Trials of single and paired swaps in a nanobody against a DUF6922 domain-containing protein

The target was a DUF6922 domain-containing protein from Candidatus Sungbacteria, and the binder was a nanobody. All structures and binding outcomes reported here were computed, and none was measured. Residues are numbered sequentially along each chain.

Target: METSMRVASLPEFFRPILWSYDMRQIDIWRDKKTIIVQSLNYGDLEHWQWLVRTYGREEIKKLLAEIPITEFRPRVRRLIMLIFGIEVFSHASRSTH

Starting nanobody: QVQLQESGGGLVQAGGSLRLSCAAAGRTSSIEEFGWFRQAPGKEREFVGTMDWSSGSTYYADSVKGRFIISRDNAKNTVYLQMNSLKPEDTAVYYCAAKTPSSSGHRRSNYWGQGTQVTVSS

Here is the predicted structure of the unmutated complex.
Amino acid sequence: METSMRVASLPEFFRPILWSYDMRQIDIWRDKKTIIVQSLNYGDLEHWQWLVRTYGREEIKKLLAEIPITEFRPRVRRLIMLIFGIEVFSHASRSTH
Amino acid sequence: QVQLQESGGGLVQAGGSLRLSCAAAGRTSSIEEFGWFRQAPGKEREFVGTMDWSSGSTYYADSVKGRFIISRDNAKNTVYLQMNSLKPEDTAVYYCAAKTPSSSGHRRSNYWGQGTQVTVSS
Repeated sequence: METSMRVASLPEFFRPILWSYDMRQIDIWRDKKTIIVQSLNYGDLEHWQWLVRTYGREEIKKLLAEIPITEFRPRVRRLIMLIFGIEVFSHASRSTH
Repeated sequence: QVQLQESGGGLVQAGGSLRLSCAAAGRTSSIEEFGWFRQAPGKEREFVGTMDWSSGSTYYADSVKGRFIISRDNAKNTVYLQMNSLKPEDTAVYYCAAKTPSSSGHRRSNYWGQGTQVTVSS
């Protein structure tokens, strides 16, 4: 079971948002953080729905609490917080302007 | 290490067609995949379509599916984007991209052309 799931699990509609990766070698569990960050930053409704179905809302919420806010584009930050019930993102190690 | 040059852009009426070319030079044997992207003024760069170089398998953004066709000439290390039924919203600078292996496992190195302007008038 585990071998087949790893090889075939990521749908083709991820190709645009994972261009900098070899999708054939991505593992949806090992590379969960990359897939979540790329999908929330650059994906559409299909990508976000897939994340929730695959990882579950609580797992995504836990992981988001560990990811610095600077990993996310400004335009998606408020939506991420609203949908996943997050009050605060992690901060970058240094704040500069 | 890989150089990409787009050509074929121009001005066209809505409903018309254009064919873009992307010629690759340098260490072209390492190219795994070609991609087409575009960027309209004031917008972010957007995926258009891609071709896996070894298999020829293609994948397209929904906004262009059925209208744009990627093809190739292996002997010339050239990929093409045939754009049919053009709409004003297709107006953008079109970029060719190539991805090659990198030392980082499943992460890839990216090379980009300088872009070619496509303008679709209504």

In the starting model, the nanobody sat across helical and loop segments of the target. From CDR3, binder Lys99 lay against target Trp19 and hydrogen-bonded to the backbone of Trp19 and Tyr21, while Ala97 also rested on Trp19. The backbones of binder His106 and Arg108 hydrogen-bonded to those of target Asp22 and Ser20. Binder Arg107 met Tyr21, and Asn110 hydrogen-bonded to Trp19 and Ser20. From CDR2, Tyr59 covered target Glu12, Phe13, Arg15 and Pro16, and Asp52 formed a salt bridge with Arg24. In CDR1, Glu33 paired with target Arg15, while Glu32 lay near Asp22, which carries the same charge. Framework residues Phe37, Glu44 and Phe47 completed the contact with Trp19, Arg73 and Arg75, and Pro16, respectively.

Trial 1. Glu32→Thr with Ser57→Tyr / the target: predicted unfavorable. Binder Glu32, in CDR1, had faced the like charge of target Asp22, and Ser57, in CDR2, had only grazed Arg15. Neither new side chain could be placed reliably. Threonine removed the like charge, yet the pair still lost ground, and the contacts do not explain why. The starting design was kept.

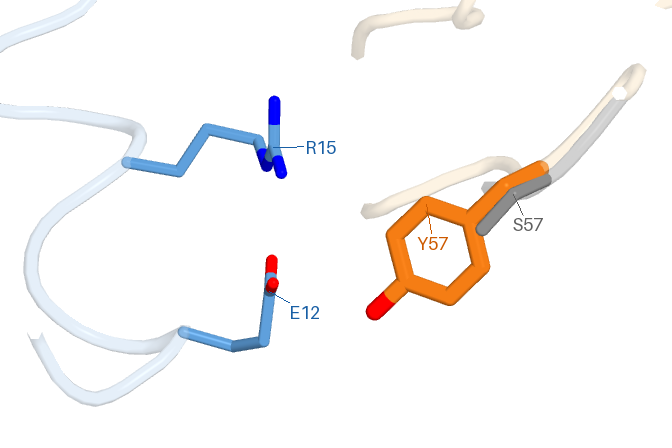
Close-up of Ser57→Tyr, with the old side chain in gray, the new one in orange, and target residues Glu12 and Arg15 in blue. Throughout, dashed lines are the polar contacts of just the one model drawn; the text counts only contacts that most of the models share.

Trial 2. Variant Arg108→Val behaved as an improved binder in the prediction. Binder Arg108, in CDR3, had touched target Tyr21 and Asp22 and formed a salt bridge with Asp22. Val108 gave up that salt bridge but kept the backbone hydrogen bond to Ser20 and rested against Ser20, Tyr21 and Asp22. Elsewhere, Thr50 gained contact with Arg15, and Asn110 lost its hydrogen bond to Trp19. A small nonpolar side chain probably suits this spot better than a long charged one. Val108 was carried forward.

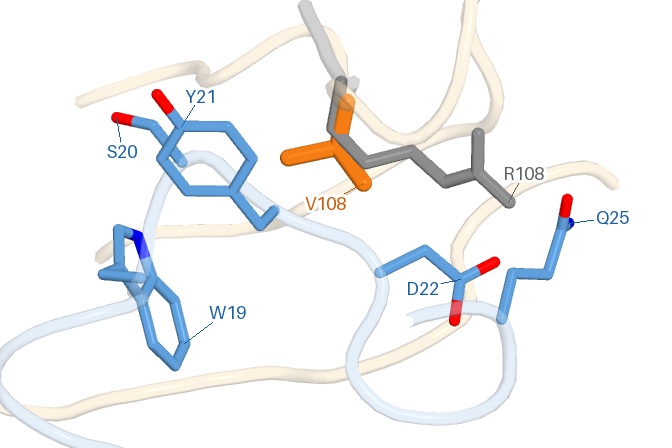
Close-up of Arg108→Val, with target residues Trp19, Ser20, Tyr21, Asp22 and Gln25.

Trial 3. Adding Lys99→Ile and Val108→Thr to the binder should make binding much weaker, by prediction. In the best design so far, Lys99 lay along target Trp19 and hydrogen-bonded to the backbone of Tyr21, while Val108 contacted Ser20, Tyr21 and Asp22. The model gave no dependable position for either replacement. Isoleucine's side chain cannot form hydrogen bonds, which may have contributed, but the pair does not separate the two effects. Neither swap was kept.

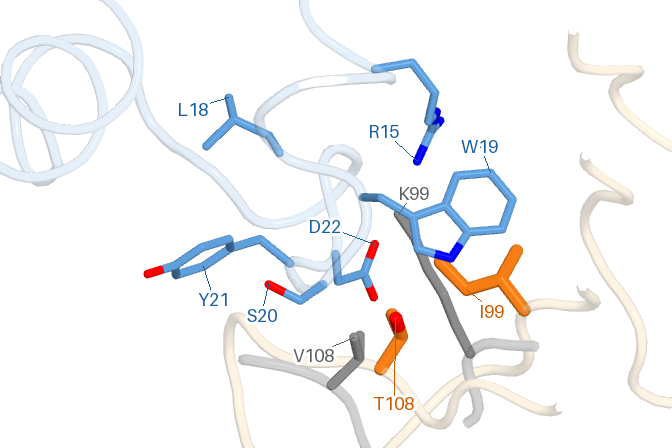
Close-up of Val108→Thr and Lys99→Ile, with target residues Arg15, Leu18, Trp19, Ser20, Tyr21 and Asp22.

Trial 4. With Ala97→Glu, the overall complex seems far more loosely bound, according to the model. Binder Ala97, in CDR3, had rested its small side chain against target Trp19. No trustworthy placement emerged for Glu97. A larger, charged side chain was probably a poor match for the space beside this mostly nonpolar ring. Ala97 was retained.

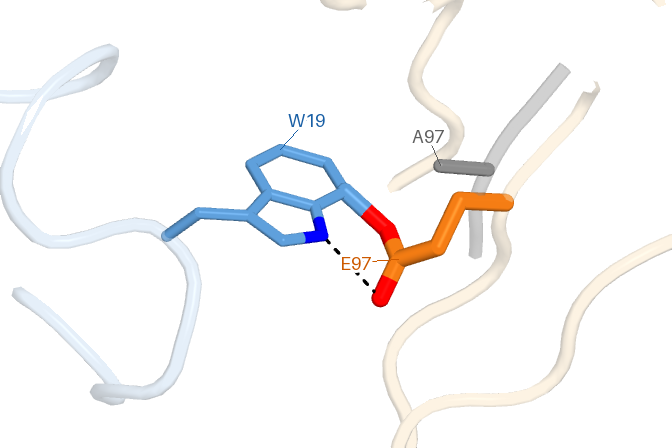
Close-up of Ala97→Glu, with target residue Trp19.

Trial 5. It would seem that Met51→Pro leaves predicted affinity for the target much lower. Binder Met51, in CDR2, had made only slight contact with target Arg15, and the position of Pro51 was uncertain. So small a contact does not account for so large a loss. Proline's rigid ring may have disturbed the loop, though the contacts cannot confirm it. Met51 stayed.

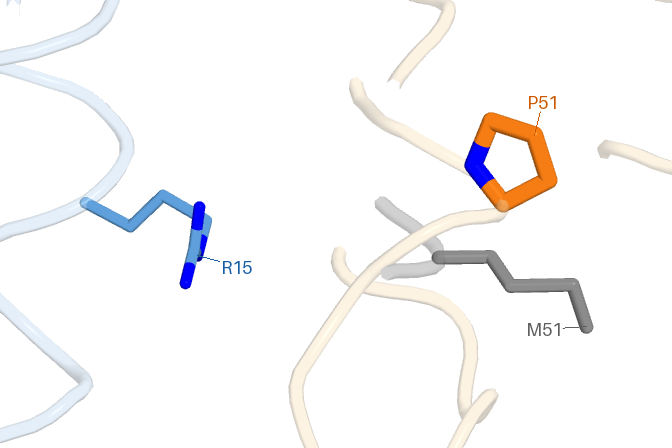
Close-up of Met51→Pro, with target residue Arg15.

Trial 6. With Lys99→Ile and Val108→Gln in place, binding to the target is predicted to be far weaker than for the best design so far. The same binder contacts were at stake as in trial 3: Lys99 with Trp19 and the Tyr21 backbone, and Val108 with Ser20, Tyr21 and Asp22. Again, neither new side chain settled convincingly. Glutamine is larger and more polar than valine, which may have hurt, but the loss cannot be divided between the swaps. Both original residues remained.

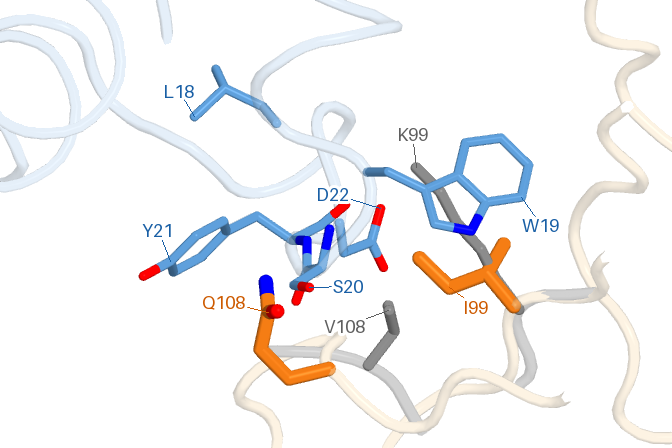
Close-up of Val108→Gln and Lys99→Ile, with the variant laid onto the earlier design's pose and target residues Leu18, Trp19, Ser20, Tyr21 and Asp22.

Trial 7. Lys99→Ala / the target: strongly unfavorable, by prediction. This swap tested position 99 alone. Binder Lys99 had combined contact along target Trp19 with a hydrogen bond to the Tyr21 backbone, and Ala99 had no reliable placement. Alanine is too short, and lacks the polar group, to replace both roles. The result makes the loss of Lys99 a plausible contributor in trials 3 and 6, without proving it. Lys99 was kept.

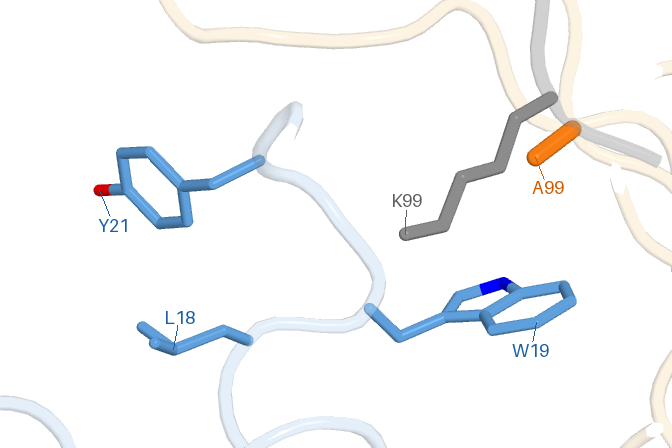
Close-up of Lys99→Ala, with target residues Leu18, Trp19 and Tyr21.

Trial 8. Variant Thr50→Glu with Gly105→Asn behaved as a compromised binder in the prediction. Binder Thr50, in CDR2, had contacted target Arg15 and Trp19. Glu50 retained both contacts and added a salt bridge with Arg15. In CDR3, Gly105 had only brushed Gln25, and Asn105 made no lasting contact. The listed contacts therefore do not explain the weaker predicted result. Neither swap was carried forward.

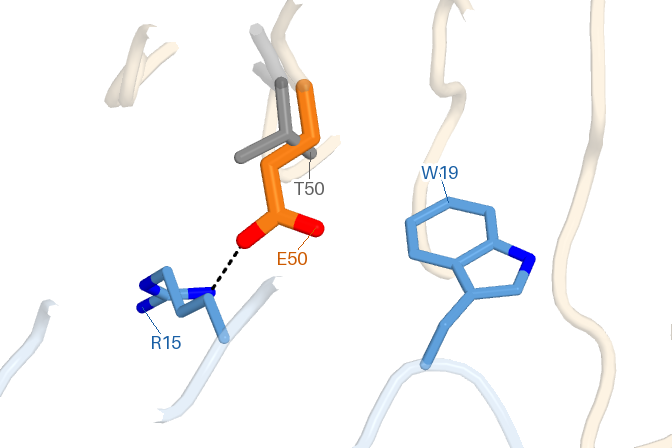
Close-up of Thr50→Glu, with target residues Arg15 and Trp19.

Trial 9. Adding Asn110→Thr to the binder should make binding no different, as far as the model can tell. Binder Asn110, in CDR3, had hydrogen-bonded to target Ser20, whereas Thr110 rested on Trp19. Glu33 and Thr50 gained hydrogen bonds to Trp19, and Ser57 gained one to Arg15, but Thr50 lost its contact with Arg15. These changes may have offset one another. Asn110 stayed in the best design so far.

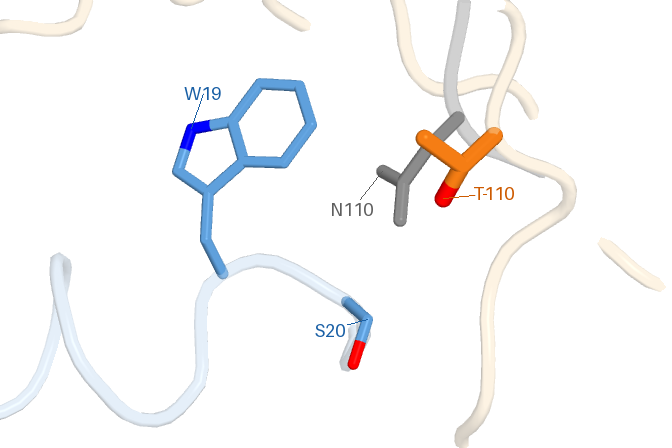
Close-up of Asn110→Thr, with target residues Trp19 and Ser20.

Trial 10. With Tyr59→Glu, the overall complex seems far more loosely bound in the prediction. Binder Tyr59, in CDR2, had spread across target Glu12, Phe13, Arg15 and Pro16. Glu59 could not be positioned with confidence. The likely cost was the aromatic ring, whose broad surface glutamate cannot replace. Tyr59 was retained.

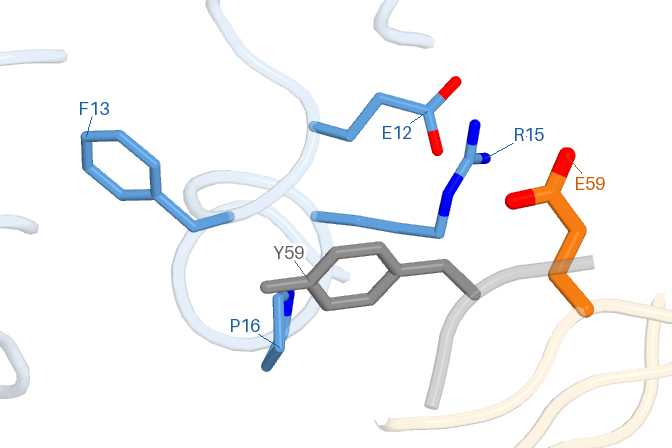
Close-up of Tyr59→Glu, with target residues Glu12, Phe13, Arg15 and Pro16.

Trial 11. It would seem that Thr50→Glu leaves predicted affinity for the target lower. Without the Gly105 swap of trial 8, Glu50 again touched target Arg15 and Trp19 and formed a salt bridge with Arg15. The setback therefore did not require a change at position 105. Binder Glu33 already offered Arg15 a negative partner, so a second may have added little, though that does not fully explain a loss. Thr50 was kept.

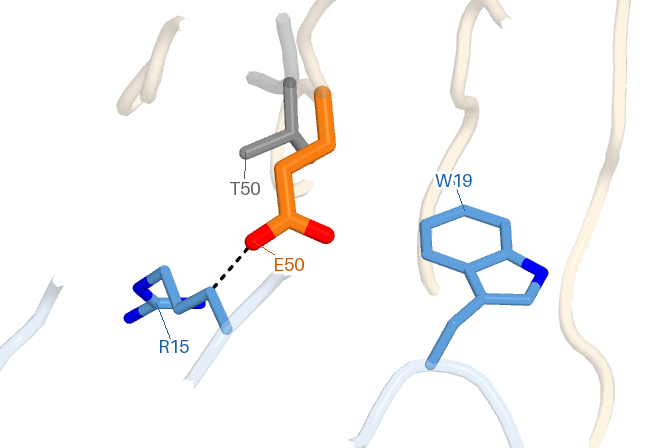
Close-up of Thr50→Glu, with target residues Arg15 and Trp19.

Trial 12. With Arg107→Phe in place, binding to the target is predicted to be weaker than for the best design so far. Binder Arg107, in CDR3, had both touched target Tyr21 and hydrogen-bonded to it. Phe107 kept the contact but lost the hydrogen bond, which its nonpolar side chain cannot make. That loss may have mattered, even though Asn110 gained a hydrogen bond to Trp19. Arg107 remained.

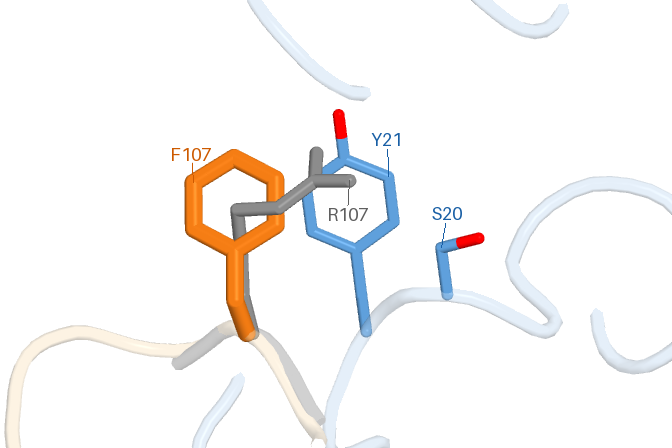
Close-up of Arg107→Phe, with target residues Ser20 and Tyr21.

Trial 13. Asn110→Phe / the target: strongly unfavorable, by prediction. Binder Asn110 had hydrogen-bonded to target Ser20, and the model offered no firm position for Phe110. Threonine had been tolerated here in trial 9, so the bulk of phenylalanine is a more likely problem than the loss of asparagine itself. Asn110 stayed.

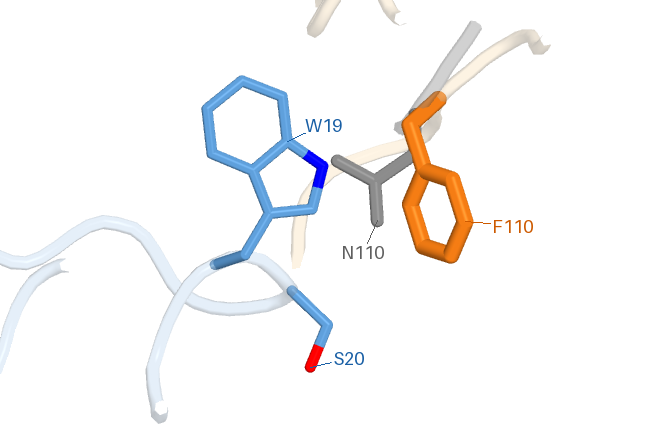
Close-up of Asn110→Phe, with target residues Trp19 and Ser20.

Trial 14. Variant Tyr59→Asp behaved as a severely compromised binder in the prediction. The swap put at risk the same broad binder contact with target Glu12, Phe13, Arg15 and Pro16 as in trial 10. Asp59 had no dependable placement. Like glutamate, aspartate lacks an aromatic ring, which probably explains at least part of the loss. Tyr59 was kept again.

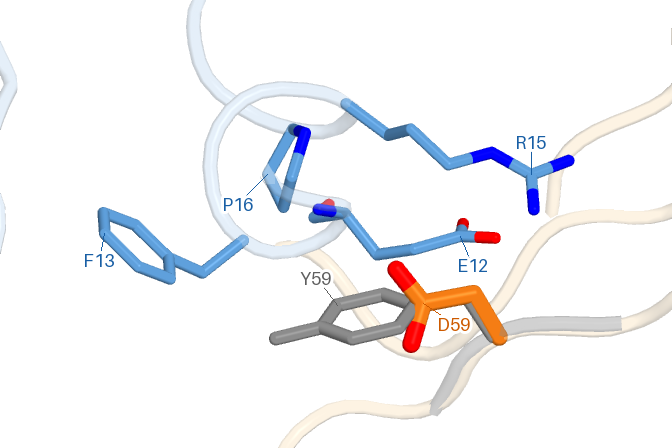
Close-up of Tyr59→Asp, with the variant laid onto the earlier design's pose and target residues Glu12, Phe13, Arg15 and Pro16.

Trial 15. Adding His106→Pro to the binder should make binding tighter, by prediction. Binder His106, in CDR3, had contacted target Gln25 and Arg30 and hydrogen-bonded to Arg30. Pro106 lost the Arg30 interactions but preserved the backbone hydrogen bond to Asp22 and met Gln25 and Ile26. Glu32 also gained a salt bridge with Arg24, and Ser57 a hydrogen bond to Arg15, while Thr50 lost contact with Arg15. Nonpolar contact between proline and Ile26 may have helped. Pro106 joined Val108 in the best design so far.

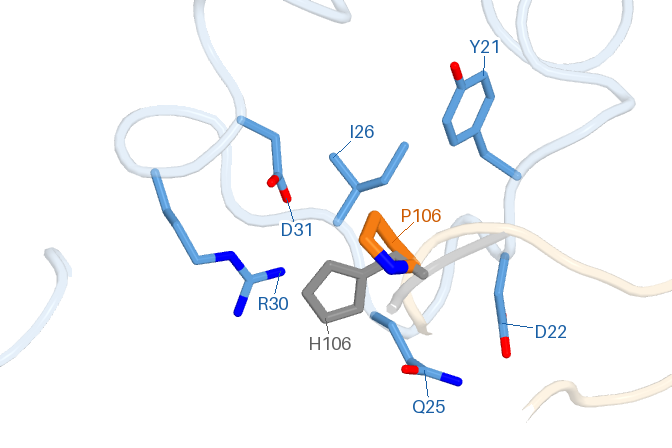
Close-up of His106→Pro, with target residues Tyr21, Asp22, Gln25, Ile26, Arg30 and Asp31.

Trial 16. With Thr58→Val and Tyr59→Leu, the overall complex seems far more loosely bound, according to the model. Binder Leu59 still met target Glu12, Arg15 and Pro16 but no longer reached Phe13. Thr58 had made only marginal contact with Arg15, and Val58 made none that lasted. Pro106 gained contact with Tyr21, while Thr50 lost Trp19 and Ser57 lost its hydrogen bond to Arg15. Loss of the aromatic ring at position 59 is a likely factor, though Thr58→Val was not tested alone. Neither swap was kept.

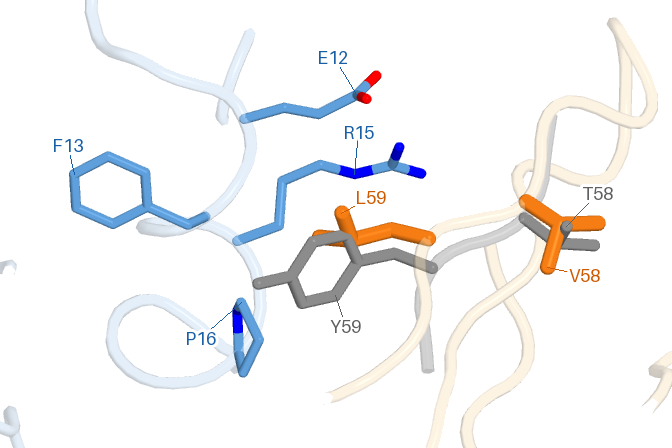
Close-up of Tyr59→Leu and Thr58→Val, with target residues Glu12, Phe13, Arg15 and Pro16.

Trial 17. It would seem that Phe34→Trp with Val108→Leu leaves predicted affinity for the target much lower. Binder Phe34, in CDR1, had only skimmed target Trp19, while Val108 sat against Ser20, Tyr21 and Asp22. Neither replacement was placed reliably. Both are larger than the residues they replaced, so crowding is possible, but the trial cannot show at which position. Phe34 and Val108 remained.

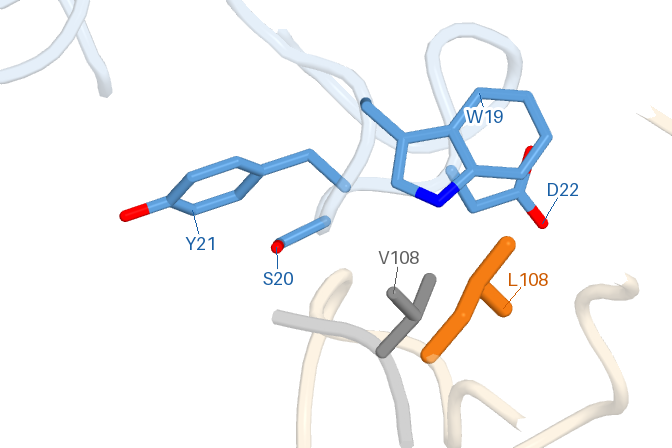
Close-up of Val108→Leu, with target residues Trp19, Ser20, Tyr21 and Asp22.

Trial 18. With Gly105→Phe in place, binding to the target is predicted to be about the same as for the best design so far. Binder Phe105 turned glycine's slight touch on target Gln25 into fuller contact. However, Pro106 lost contact with Gln25 while gaining Tyr21, and the backbone of Glu32 gained a hydrogen bond to Arg24. The new aromatic contact may have largely replaced an existing one. Gly105 was retained.

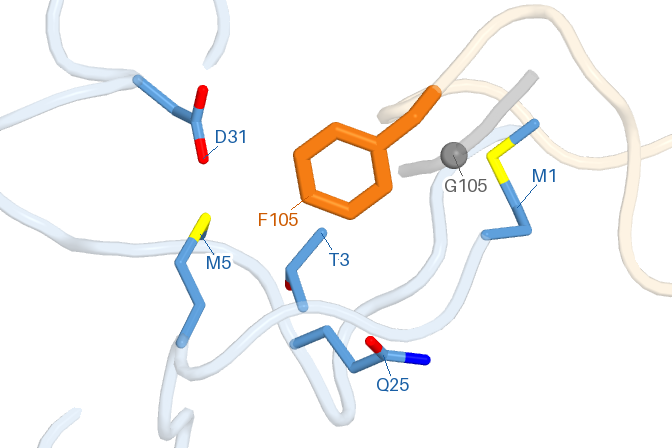
Close-up of Gly105→Phe, with target residues Met1, Thr3, Met5, Gln25 and Asp31.

Trial 19. Glu32→Ile with Gly35→Leu / the target: predicted favorable. In CDR1, binder Glu32 had paired with target Arg24 while lying near the like charge of Asp22. Ile32 gave up the salt bridge and rested on Asp22. Gly35 had scarcely met Trp19, whereas Leu35 made firm contact with it. Thr50 regained Arg15, Ser54 gained a hydrogen bond to Arg24, and Lys99 gained one to the Leu18 backbone, while Glu33, Thr50 and Ala97 lost contact with Trp19. Leucine's larger nonpolar surface may have helped, but the two swaps were not separated. Both were carried forward.

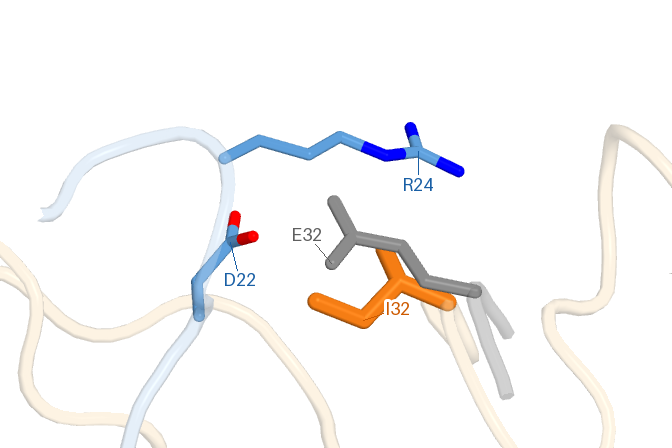
Close-up of Glu32→Ile, with target residues Asp22 and Arg24.

The overall best was the design from trial 19, which combined Glu32→Ile, Gly35→Leu, His106→Pro and Arg108→Val. Its predicted binding was far better than that of the starting design, although confidence in the modelled interface was only moderate.

Final nanobody: QVQLQESGGGLVQAGGSLRLSCAAAGRTSSIIEFLWFRQAPGKEREFVGTMDWSSGSTYYADSVKGRFIISRDNAKNTVYLQMNSLKPEDTAVYYCAAKTPSSSGPRVSNYWGQGTQVTVSS

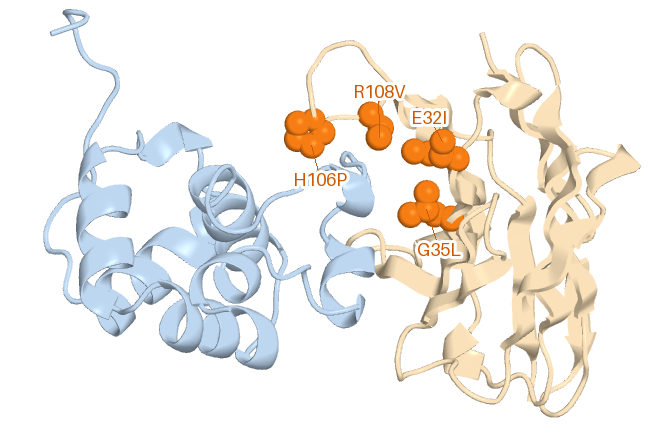
The whole final complex, with the target in pale blue, the binder in pale orange, and the side chains that differ from the start shown as orange spheres.

What this target wants from a binder, as far as the predictions show, is a close fit around its Trp19 to Asp22 loop and a broad aromatic contact on the neighboring helix. Binder position 59 should carry tyrosine over target Glu12, Phe13, Arg15 and Pro16. Acidic replacements were strongly disfavored there, and leucine fared no better in a paired trial. Position 99 favors lysine, which can lie along Trp19 and hydrogen-bond to nearby backbone. Alanine alone was strongly disfavored, as were both pairs containing isoleucine.

Position 108 favors a compact nonpolar side chain, with valine predicted to beat arginine. Threonine, glutamine and leucine appeared only in losing pairs, so their separate effects remain uncertain. Position 106 favors proline over histidine, with the backbone hydrogen bond to Asp22 retained. Position 97 favors small alanine over glutamate. At position 110, asparagine and threonine were about equal, while phenylalanine was strongly disfavored.

Arginine was preferred to phenylalanine at position 107, although its hydrogen bond to Tyr21 is absent from the final model, so the reason is unsettled. Threonine was preferred to glutamate at position 50, even though glutamate added a salt bridge: an extra charge pair does not guarantee a predicted gain. Proline at position 51 is best avoided. Position 105 gained nothing from phenylalanine. In CDR1, Ile32 and Leu35 were favorable together, but their shares are unknown, and removing the charge at position 32 with threonine did not rescue the pair in trial 1. The predictions thus favor keeping Tyr59 and Lys99, using compact nonpolar residues at positions 106 and 108, and avoiding bulk or new charge where small side chains already fit.